A cysteine at the start of a helix marked the binding site on Rv2521, a putative peroxiredoxin from Mycobacterium tuberculosis. Around it lay a threonine, a proline and a glycine, with several basic side chains, a methionine and a tyrosine completing much of the surface. The structures and outcomes described here all come from computation and have not been checked by experiment.

Target sequence: MTKTTRLTPGDKAPAFTLPDADGNNVSLADYRGRRVIVYFYPAASTPGCTKQACDFRDNLGDFTTAGLNVVGISPDKPEKLATFRDAQGLTFPLLSDPDREVLTAWGAYGEKQMYGKTVQGVIRSTFVVDEDGKIVVAQYNVKATGHVAKLRRDLSV

Starting binder, a three-helix protein of 71 residues: DPPLSPAEVLDLGEDLWAEFMHGDDKSARVRREMRYRLQRLERQLERAEGSAEDRRLAQQALRMVERALAQ

The predicted pose of the binder on its target:
Amino acid sequence: MTKTTRLTPGDKAPAFTLPDADGNNVSLADYRGRRVIVYFYPAASTPGCTKQACDFRDNLGDFTTAGLNVVGISPDKPEKLATFRDAQGLTFPLLSDPDREVLTAWGAYGEKQMYGKTVQGVIRSTFVVDEDGKIVVAQYNVKATGHVAKLRRDLSV
Amino acid sequence: DPPLSPAEVLDLGEDLWAEFMHGDDKSARVRREMRYRLQRLERQLERAEGSAEDRRLAQQALRMVERALAQ
Repeated sequence: MTKTTRLTPGDKAPAFTLPDADGNNVSLADYRGRRVIVYFYPAASTPGCTKQACDFRDNLGDFTTAGLNVVGISPDKPEKLATFRDAQGLTFPLLSDPDREVLTAWGAYGEKQMYGKTVQGVIRSTFVVDEDGKIVVAQYNVKATGHVAKLRRDLSV
Repeated sequence: DPPLSPAEVLDLGEDLWAEFMHGDDKSARVRREMRYRLQRLERQLERAEGSAEDRRLAQQALRMVERALAQ
């Protein structure tokens, strides 16, 4: 059973290049010089993941004014992400990590307790990466509901 | 079984959904095992205390799992 090492503020954010909902590659390096919120979620189009994504959508203007971009990452294939984006009117990139390599590198995939059973799964997580590619916020096991409001408070946005 | 909040039931329900939908094994054995796990989450939600929003979303997630297992 593989355990992942969690990231902490000050760590270099692990690099990625992943296809978005349209199949176009997006790299963490594309955000150099800008701050970005990177969040991980288990499954597009499920109720909690939808609420979380819609909360990011609804607050995107305020994040943008504060100089923060938003990117969501899940194991879903690009076609499912496109359906999710279109159904919910999402206006920030959704990236596909079907092999869970990026999820694992960020500590967002690993052991979870499911009612006394140990399973492997996505750990709902949110990070802020600064202009130089360093982790400045790392939040694991975040709630689907209320998370964006809490994140805004934590970031003074 | 230890008590779960509606928010925890929501997360575990979405994990169960993801495990089934992303997994390759859709056999009757796997469906029976996952239906047992679903039923345990349903019982926890009946006794759970928490926000109405979290409860509503958790119920929706568990219904999605149920429909997927029935197909």

Each variant was made from the baseline, the best design so far, and compared with it. Edits always refer to the binder.

The first variant was R37S+D54L. R37, in helix 2, had lain against target M114, near the like charge of K117, while D54, in helix 3, had formed a salt bridge with target K143 and a hydrogen bond with T145. The prediction was essentially unchanged. L54 still touched T145, and relief of the repulsion at K117 may have offset the lost polar bonds.

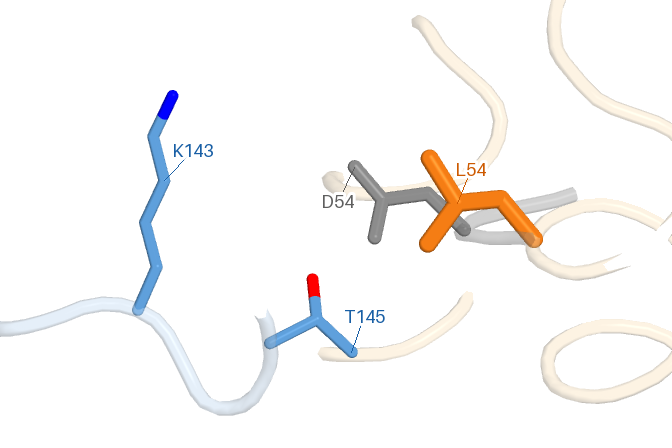
D54L beside target K143 and T145, with the old side chain gray, the new one orange and target residues blue. Here and below, any dashes link polar atoms that lie close in one sampled model; the text counts only contacts that most of the models share.

In E19L+E53Q, the first glutamate had only grazed target V119, and the second had paired with target K51. The variant performed on a par with the baseline in silico. L19 settled against target M114 and V119 while Q53 gave up the salt bridge, possibly an even trade.

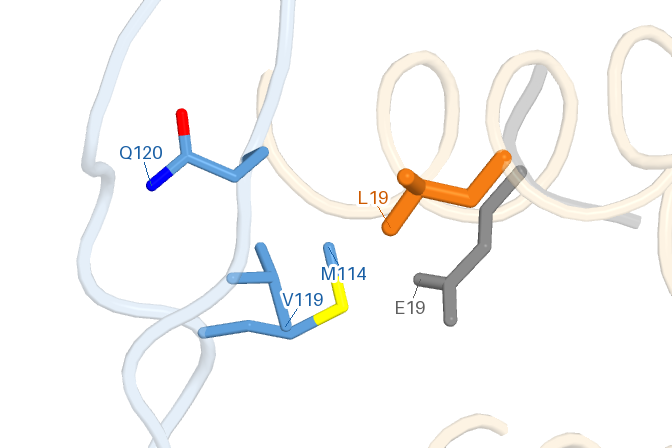
E19L with target M114, V119 and Q120.

E14Q+Q60M altered helices 1 and 3. E14 had hydrogen-bonded to target T46 and the backbone of G48 and C49, and formed a salt bridge with R124; Q60 had rested on target P47. The predicted loss was large. M60 still met P47, but Q14 lost the links to C49 and R124. A carboxylate suits both an arginine and the free backbone amides at a helix start, making its removal the likelier cause.

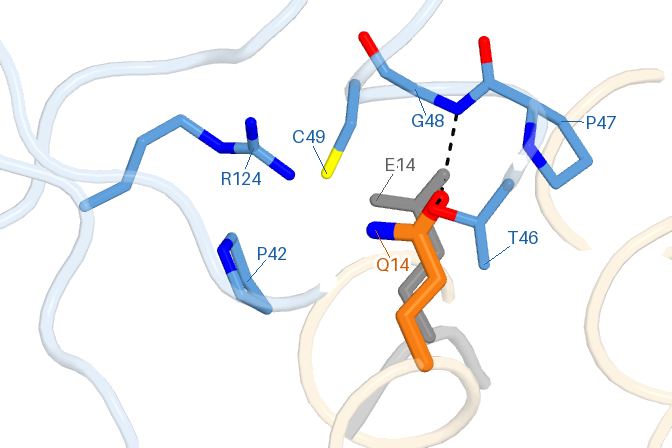
E14Q among target T46, G48, C49 and R124.

A7Q+E53D replaced an alanine that had brushed target K143 and shortened the partner of target K51. Neither gain nor loss was predicted. Q7 hydrogen-bonded to target K143 and T145, perhaps compensating for D53, which no longer held any lasting contact.

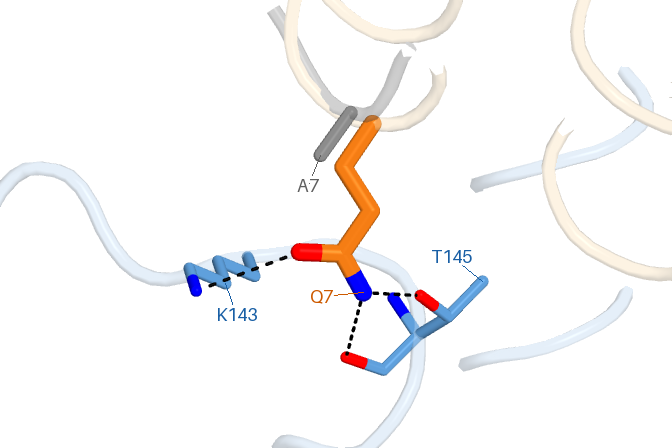
A7Q next to target K143 and T145.

Next came D24K+A61S. D24, in a loop, had made no stable contact, whereas A61 had sat against target P47. The modelled interface deteriorated. S61 still touched P47 and K24 remained free, so neither offered a clear explanation, although a hydroxyl may be poorly suited to the nonpolar proline ring.

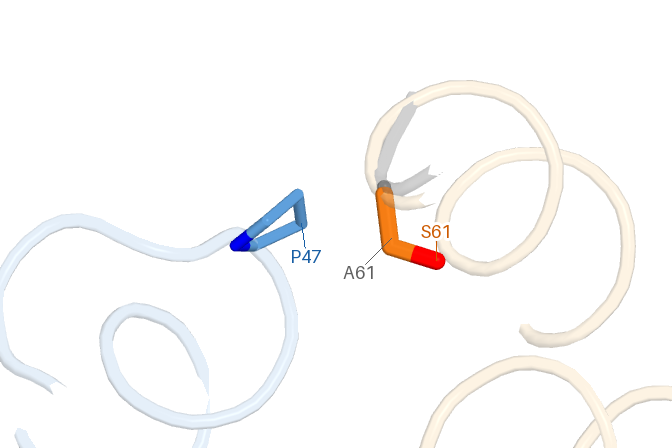
A61S against target P47.

In D1Y+A7Y+D54Y+M64V, D1 had hydrogen-bonded to target Y115, A7 and D54 had faced target K143, and M64 had covered target T46 and P47. This variant underperformed badly in silico. Y7 and Y54 found hydrogen bonds to the target backbone, but Y1 shifted to target G116, V64 lost contact, and the salt bridges from binder D54 and D11 to target K143 and R124 disappeared. No single edit could be blamed.

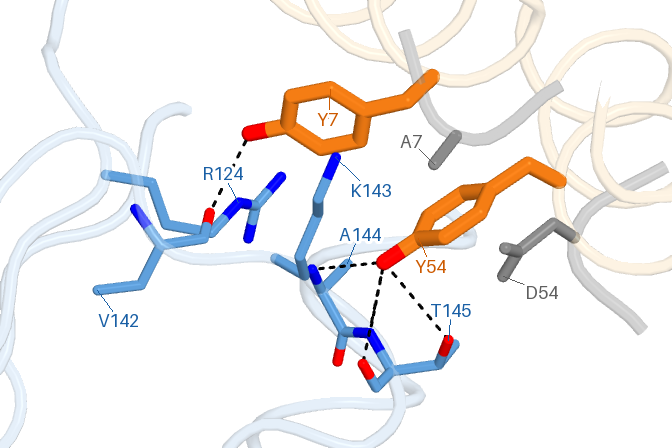
D54Y and A7Y along target V142, K143, A144 and T145.

D1E+L12Q lengthened the terminal aspartate, which had bonded to target Y115, and replaced a helix 1 leucine lying on target M114. The result was a predicted gain, and the variant became the baseline. Q12 kept the M114 contact, while E1 scarcely reached Y115. The contacts did not explain the gain, though a polar side chain may suit position 12 if it is partly exposed.

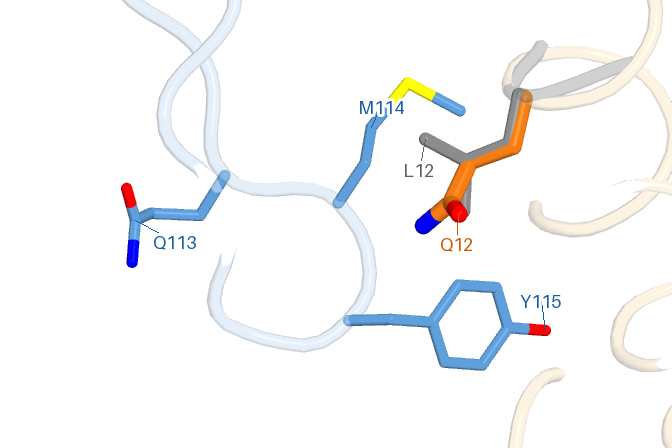
L12Q near target Q113, M114 and Y115.

Q12F+D15R+D54Q+M64N followed. Q12 and D15 had touched target M114, with D15 also pairing with K112; D54 had bonded to target T145, and M64 had covered T46 and P47. The modelled interface held level. F12 spread across target K112 to M114, Q54 kept its bond, and N64 largely withdrew. R15 hydrogen-bonded to the backbone of target G110, V119 and V122, which may have made up for the lost salt bridge.

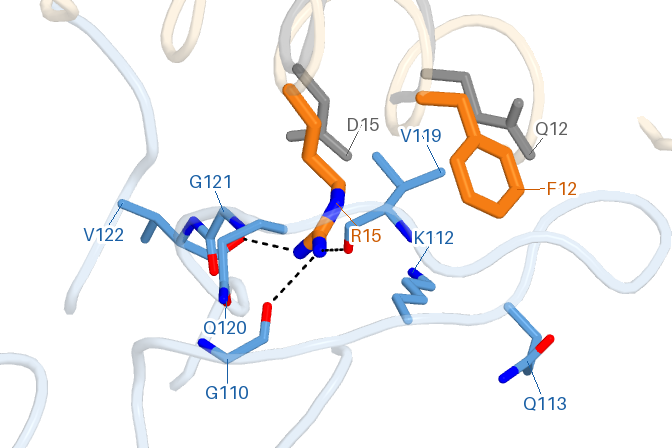
D15R and Q12F with target G110, K112, Q113, V119 and V122.

L41I+Q44M concerned helix 2, where L41 had lacked a regular partner and Q44 had leaned on target Y115. The prediction hardly moved. I41 skimmed target M114 and M44 stayed on Y115, suggesting that this ring could accept a nonpolar neighbour as readily as an amide.

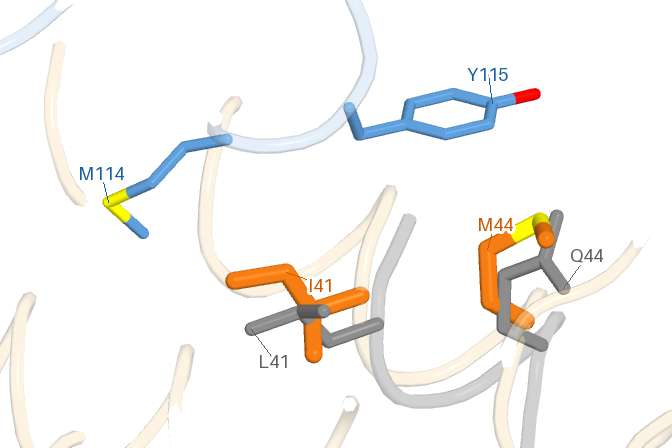
Q44M and L41I beside target M114 and Y115.

In A7D+L10Y+R37M+L41M, only L10 had made a firm contact, with target G48; A7 and R37 had touched the target lightly. A predicted loss resulted. Y10 extended to target A144 and T145, D7 met K143 and M41 met Y115, yet binder E14 lost its hydrogen bonds to target T46 and C49. The bulky tyrosine may have disturbed this glutamate, one helical turn away.

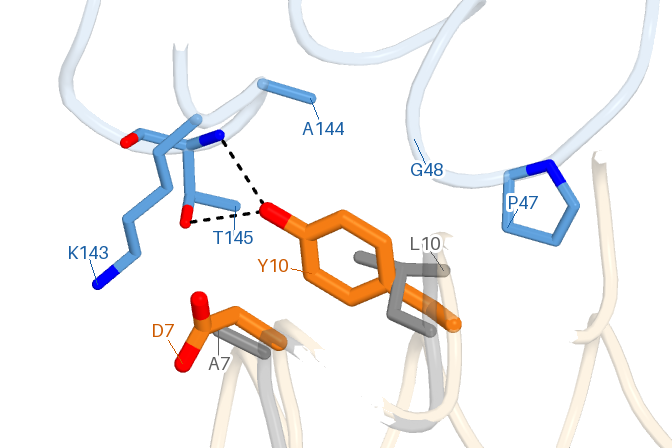
L10Y and A7D with target G48, K143, A144 and T145.

A7D+D15E+R37W+Q60D changed the same lightly engaged A7 and R37, along with D15, the partner of target K112, and Q60, on target P47. The variant underperformed in silico. E15 and D60 kept those contacts and W37 reached target Y115, but binder D11 switched from target R124 to K112. The added acids may have upset the charge pairing, although no edit was isolated.

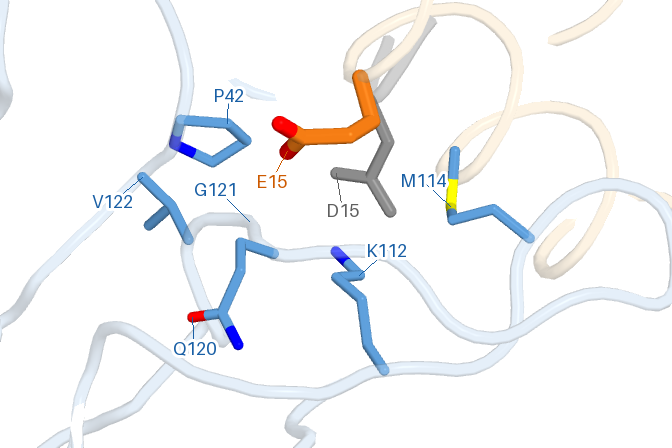
D15E near target K112, M114 and G121.

In H22F+V30T, the histidine had touched target A43 and P75 and hydrogen-bonded to D76, while V30 had stayed off the interface. The modelled interface improved slightly, and both edits were carried forward. F22 lay against the same residues without the hydrogen bond, and T30 remained unengaged. A nonpolar ring plausibly suited the alanine and proline surface.

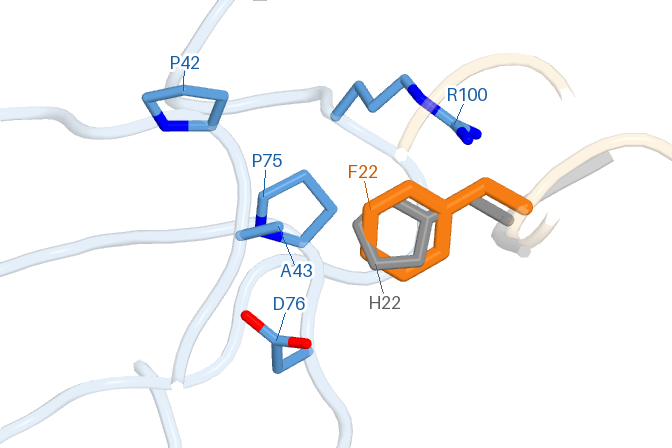
H22F with target A43, P75 and D76.

E19M+A61I replaced a glutamate at the fringe of target V119 and the alanine on target P47. No appreciable change was predicted. M19 contacted target M114 and V119, and I61 spanned T46 and P47. The extra packing may have been cancelled by the loss of salt bridges from binder D11 and E33 to target R124 and K117.

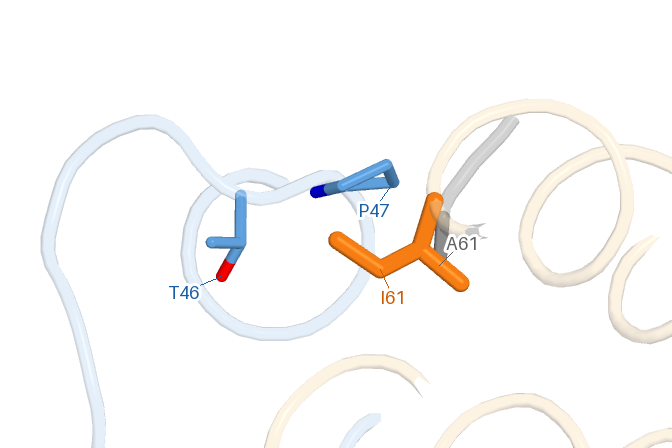
A61I against target T46 and P47.

In L10S+L16E+E19L+L57N, L10 had rested on target G48 and L57 on P47 and K51, while L16 and E19 had grazed target M114 and V119, respectively. The modelled interface deteriorated sharply. E16 and L19 both met M114, but S10 retained only glancing contact and N57 lost K51. Stripping nonpolar cover from the start of the target helix was a plausible cause.

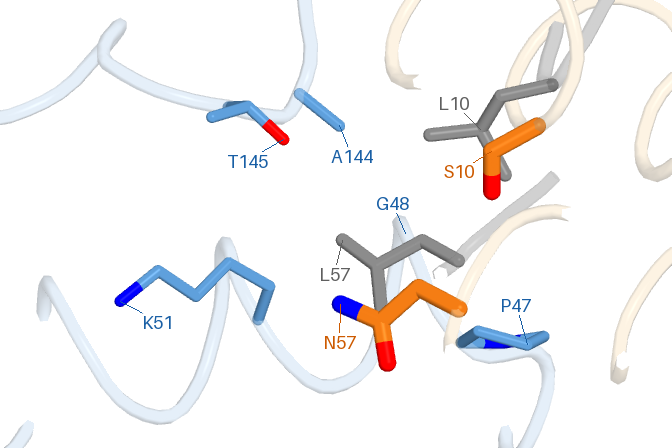
L57N and L10S around target P47, G48 and K51.

L4S+Q12F+L16M+F22Y edited L4, loosely beside target Y115; Q12 and L16, by target M114; and F22, on target A43, P75 and D76. A large predicted loss followed. Y22 hydrogen-bonded to D76 and reached K80 but left A43, F12 broadened its contacts, and M16 had none that persisted. The hydroxyl may have pulled the ring out of place, though the other edits could also have contributed.

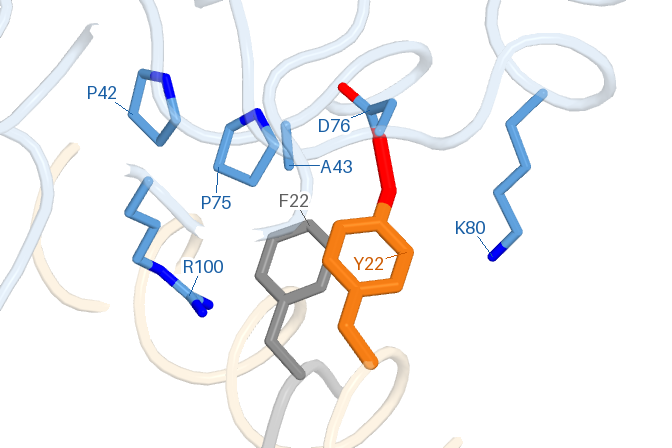
F22Y among target A43, P75, D76 and K80.

In W17Y+Y36H+R43A+A61I, W17 had lain on target A43 and T46, and A61 on P47; binder Y36 and R43 had made no consistent contact. The variant slightly outperformed the baseline in silico and replaced it. Y17 kept only T46, while I61 covered both T46 and P47. The smaller ring and larger aliphatic group may have fitted well together, but the credit could not be divided among the edits.

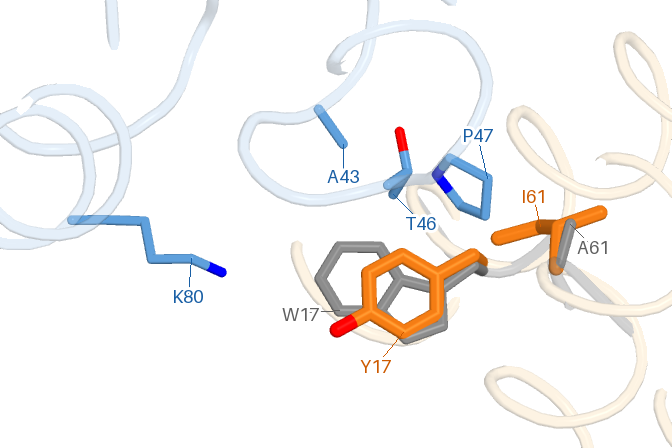
W17Y and A61I with target A43, T46 and P47.

Q12F+A18M+Q44K+M64L altered Q12 on target M114, A18 at the edge of target P42 and A43, Q44 on target Y115, and M64 on target T46 and P47. The predicted loss was severe. F12 added Y115, K44 kept its hydrogen bond there, and L64 lost T46. M18 pressed against P42 and A43 as binder F22 lost target A43 and P75, suggesting that the methionine crowded out its neighbour.

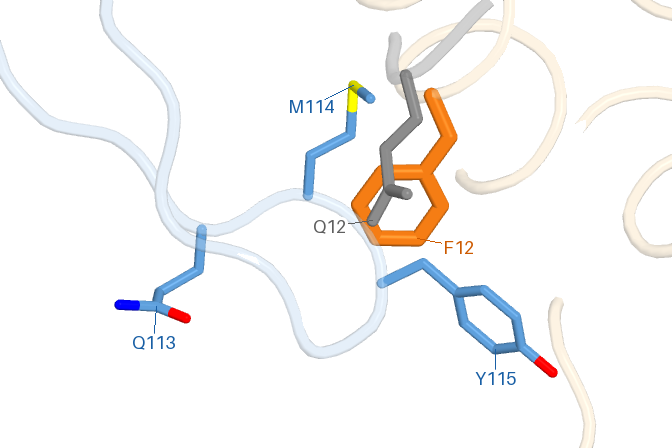
Q12F beside target Q113, M114 and Y115.

Y17H+E19Y exchanged the ring on target T46 and the glutamate near target V119. In silico, it underperformed the baseline. H17 still touched T46, and Y19 gained target M114 and V119, so the contacts left the result unexplained. A smaller, more polar ring at position 17 may have shielded the site less well.

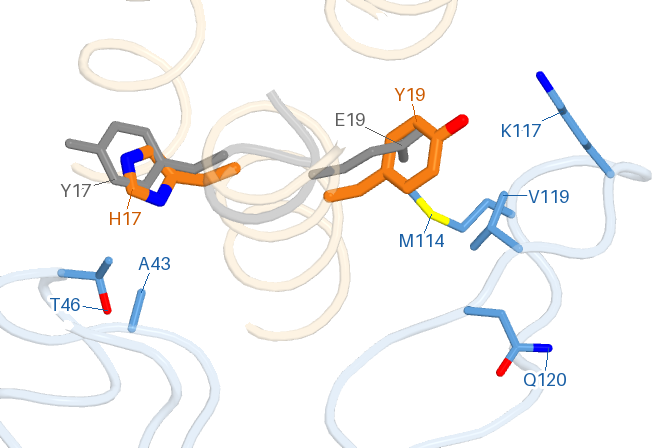
E19Y and Y17H with target T46, M114 and V119.

In Q39N+I61M, Q39 had been clear of the interface and I61 had spanned target T46 and P47. The prediction stayed about the same, and the baseline was retained. M61 made the same contacts, suggesting room for more than one nonpolar shape.

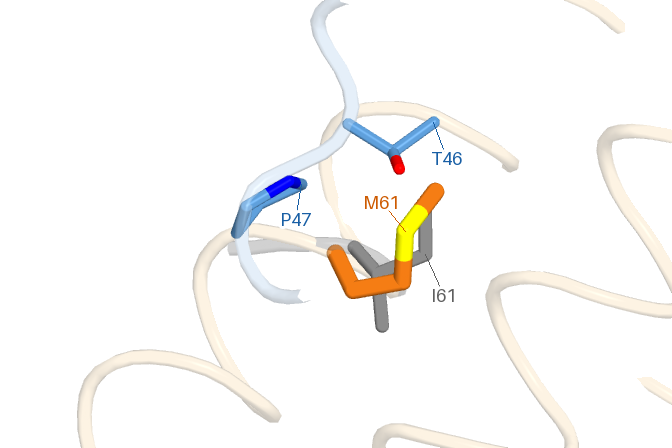
I61M against target T46 and P47.

The best design overall therefore carried D1E+L12Q+W17Y+H22F+V30T+Y36H+R43A+A61I. It far outperformed the starting design in silico, and its interface was predicted with confidence.

Final sequence: EPPLSPAEVLDQGEDLYAEFMFGDDKSARTRREMRHRLQRLEAQLERAEGSAEDRRLAQQILRMVERALAQ

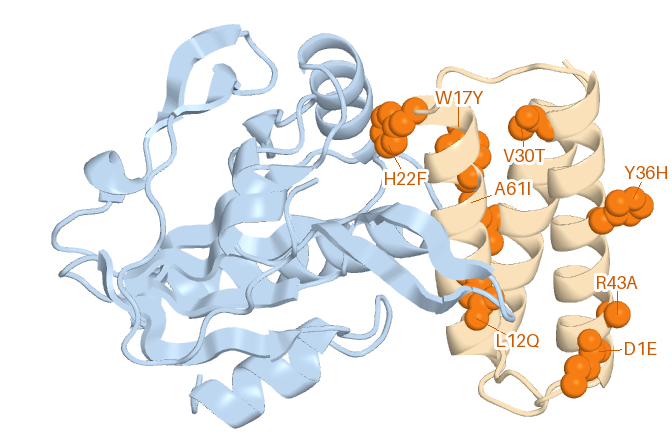
The final complex, with the target pale blue, the binder pale orange and side chains that differ from the start as orange spheres.

The predictions favored a binder built around a glutamate at position 14, engaging target T46, R124 and the backbone of G48 and C49. Around it they favored largely nonpolar cover for target T46 to G48: leucines at 10 and 57, a large aromatic ring at 17, and a nonpolar residue such as isoleucine or methionine at 61. Phenylalanine at 22 suited target A43 and P75. On the other flank, the best design placed Q12 on target M114, D15 and E33 opposite target K112 and K117, and R40 and Q44 on target Y115. Binder positions 19, 53 and 54 appeared more tolerant.

Because edits came in groups, the cautions are inferences. The predictions argued against neutralizing E14, making positions 10, 57 or 61 small and polar, and adding bulk at 10 or 18, where new contacts came alongside the loss of established ones.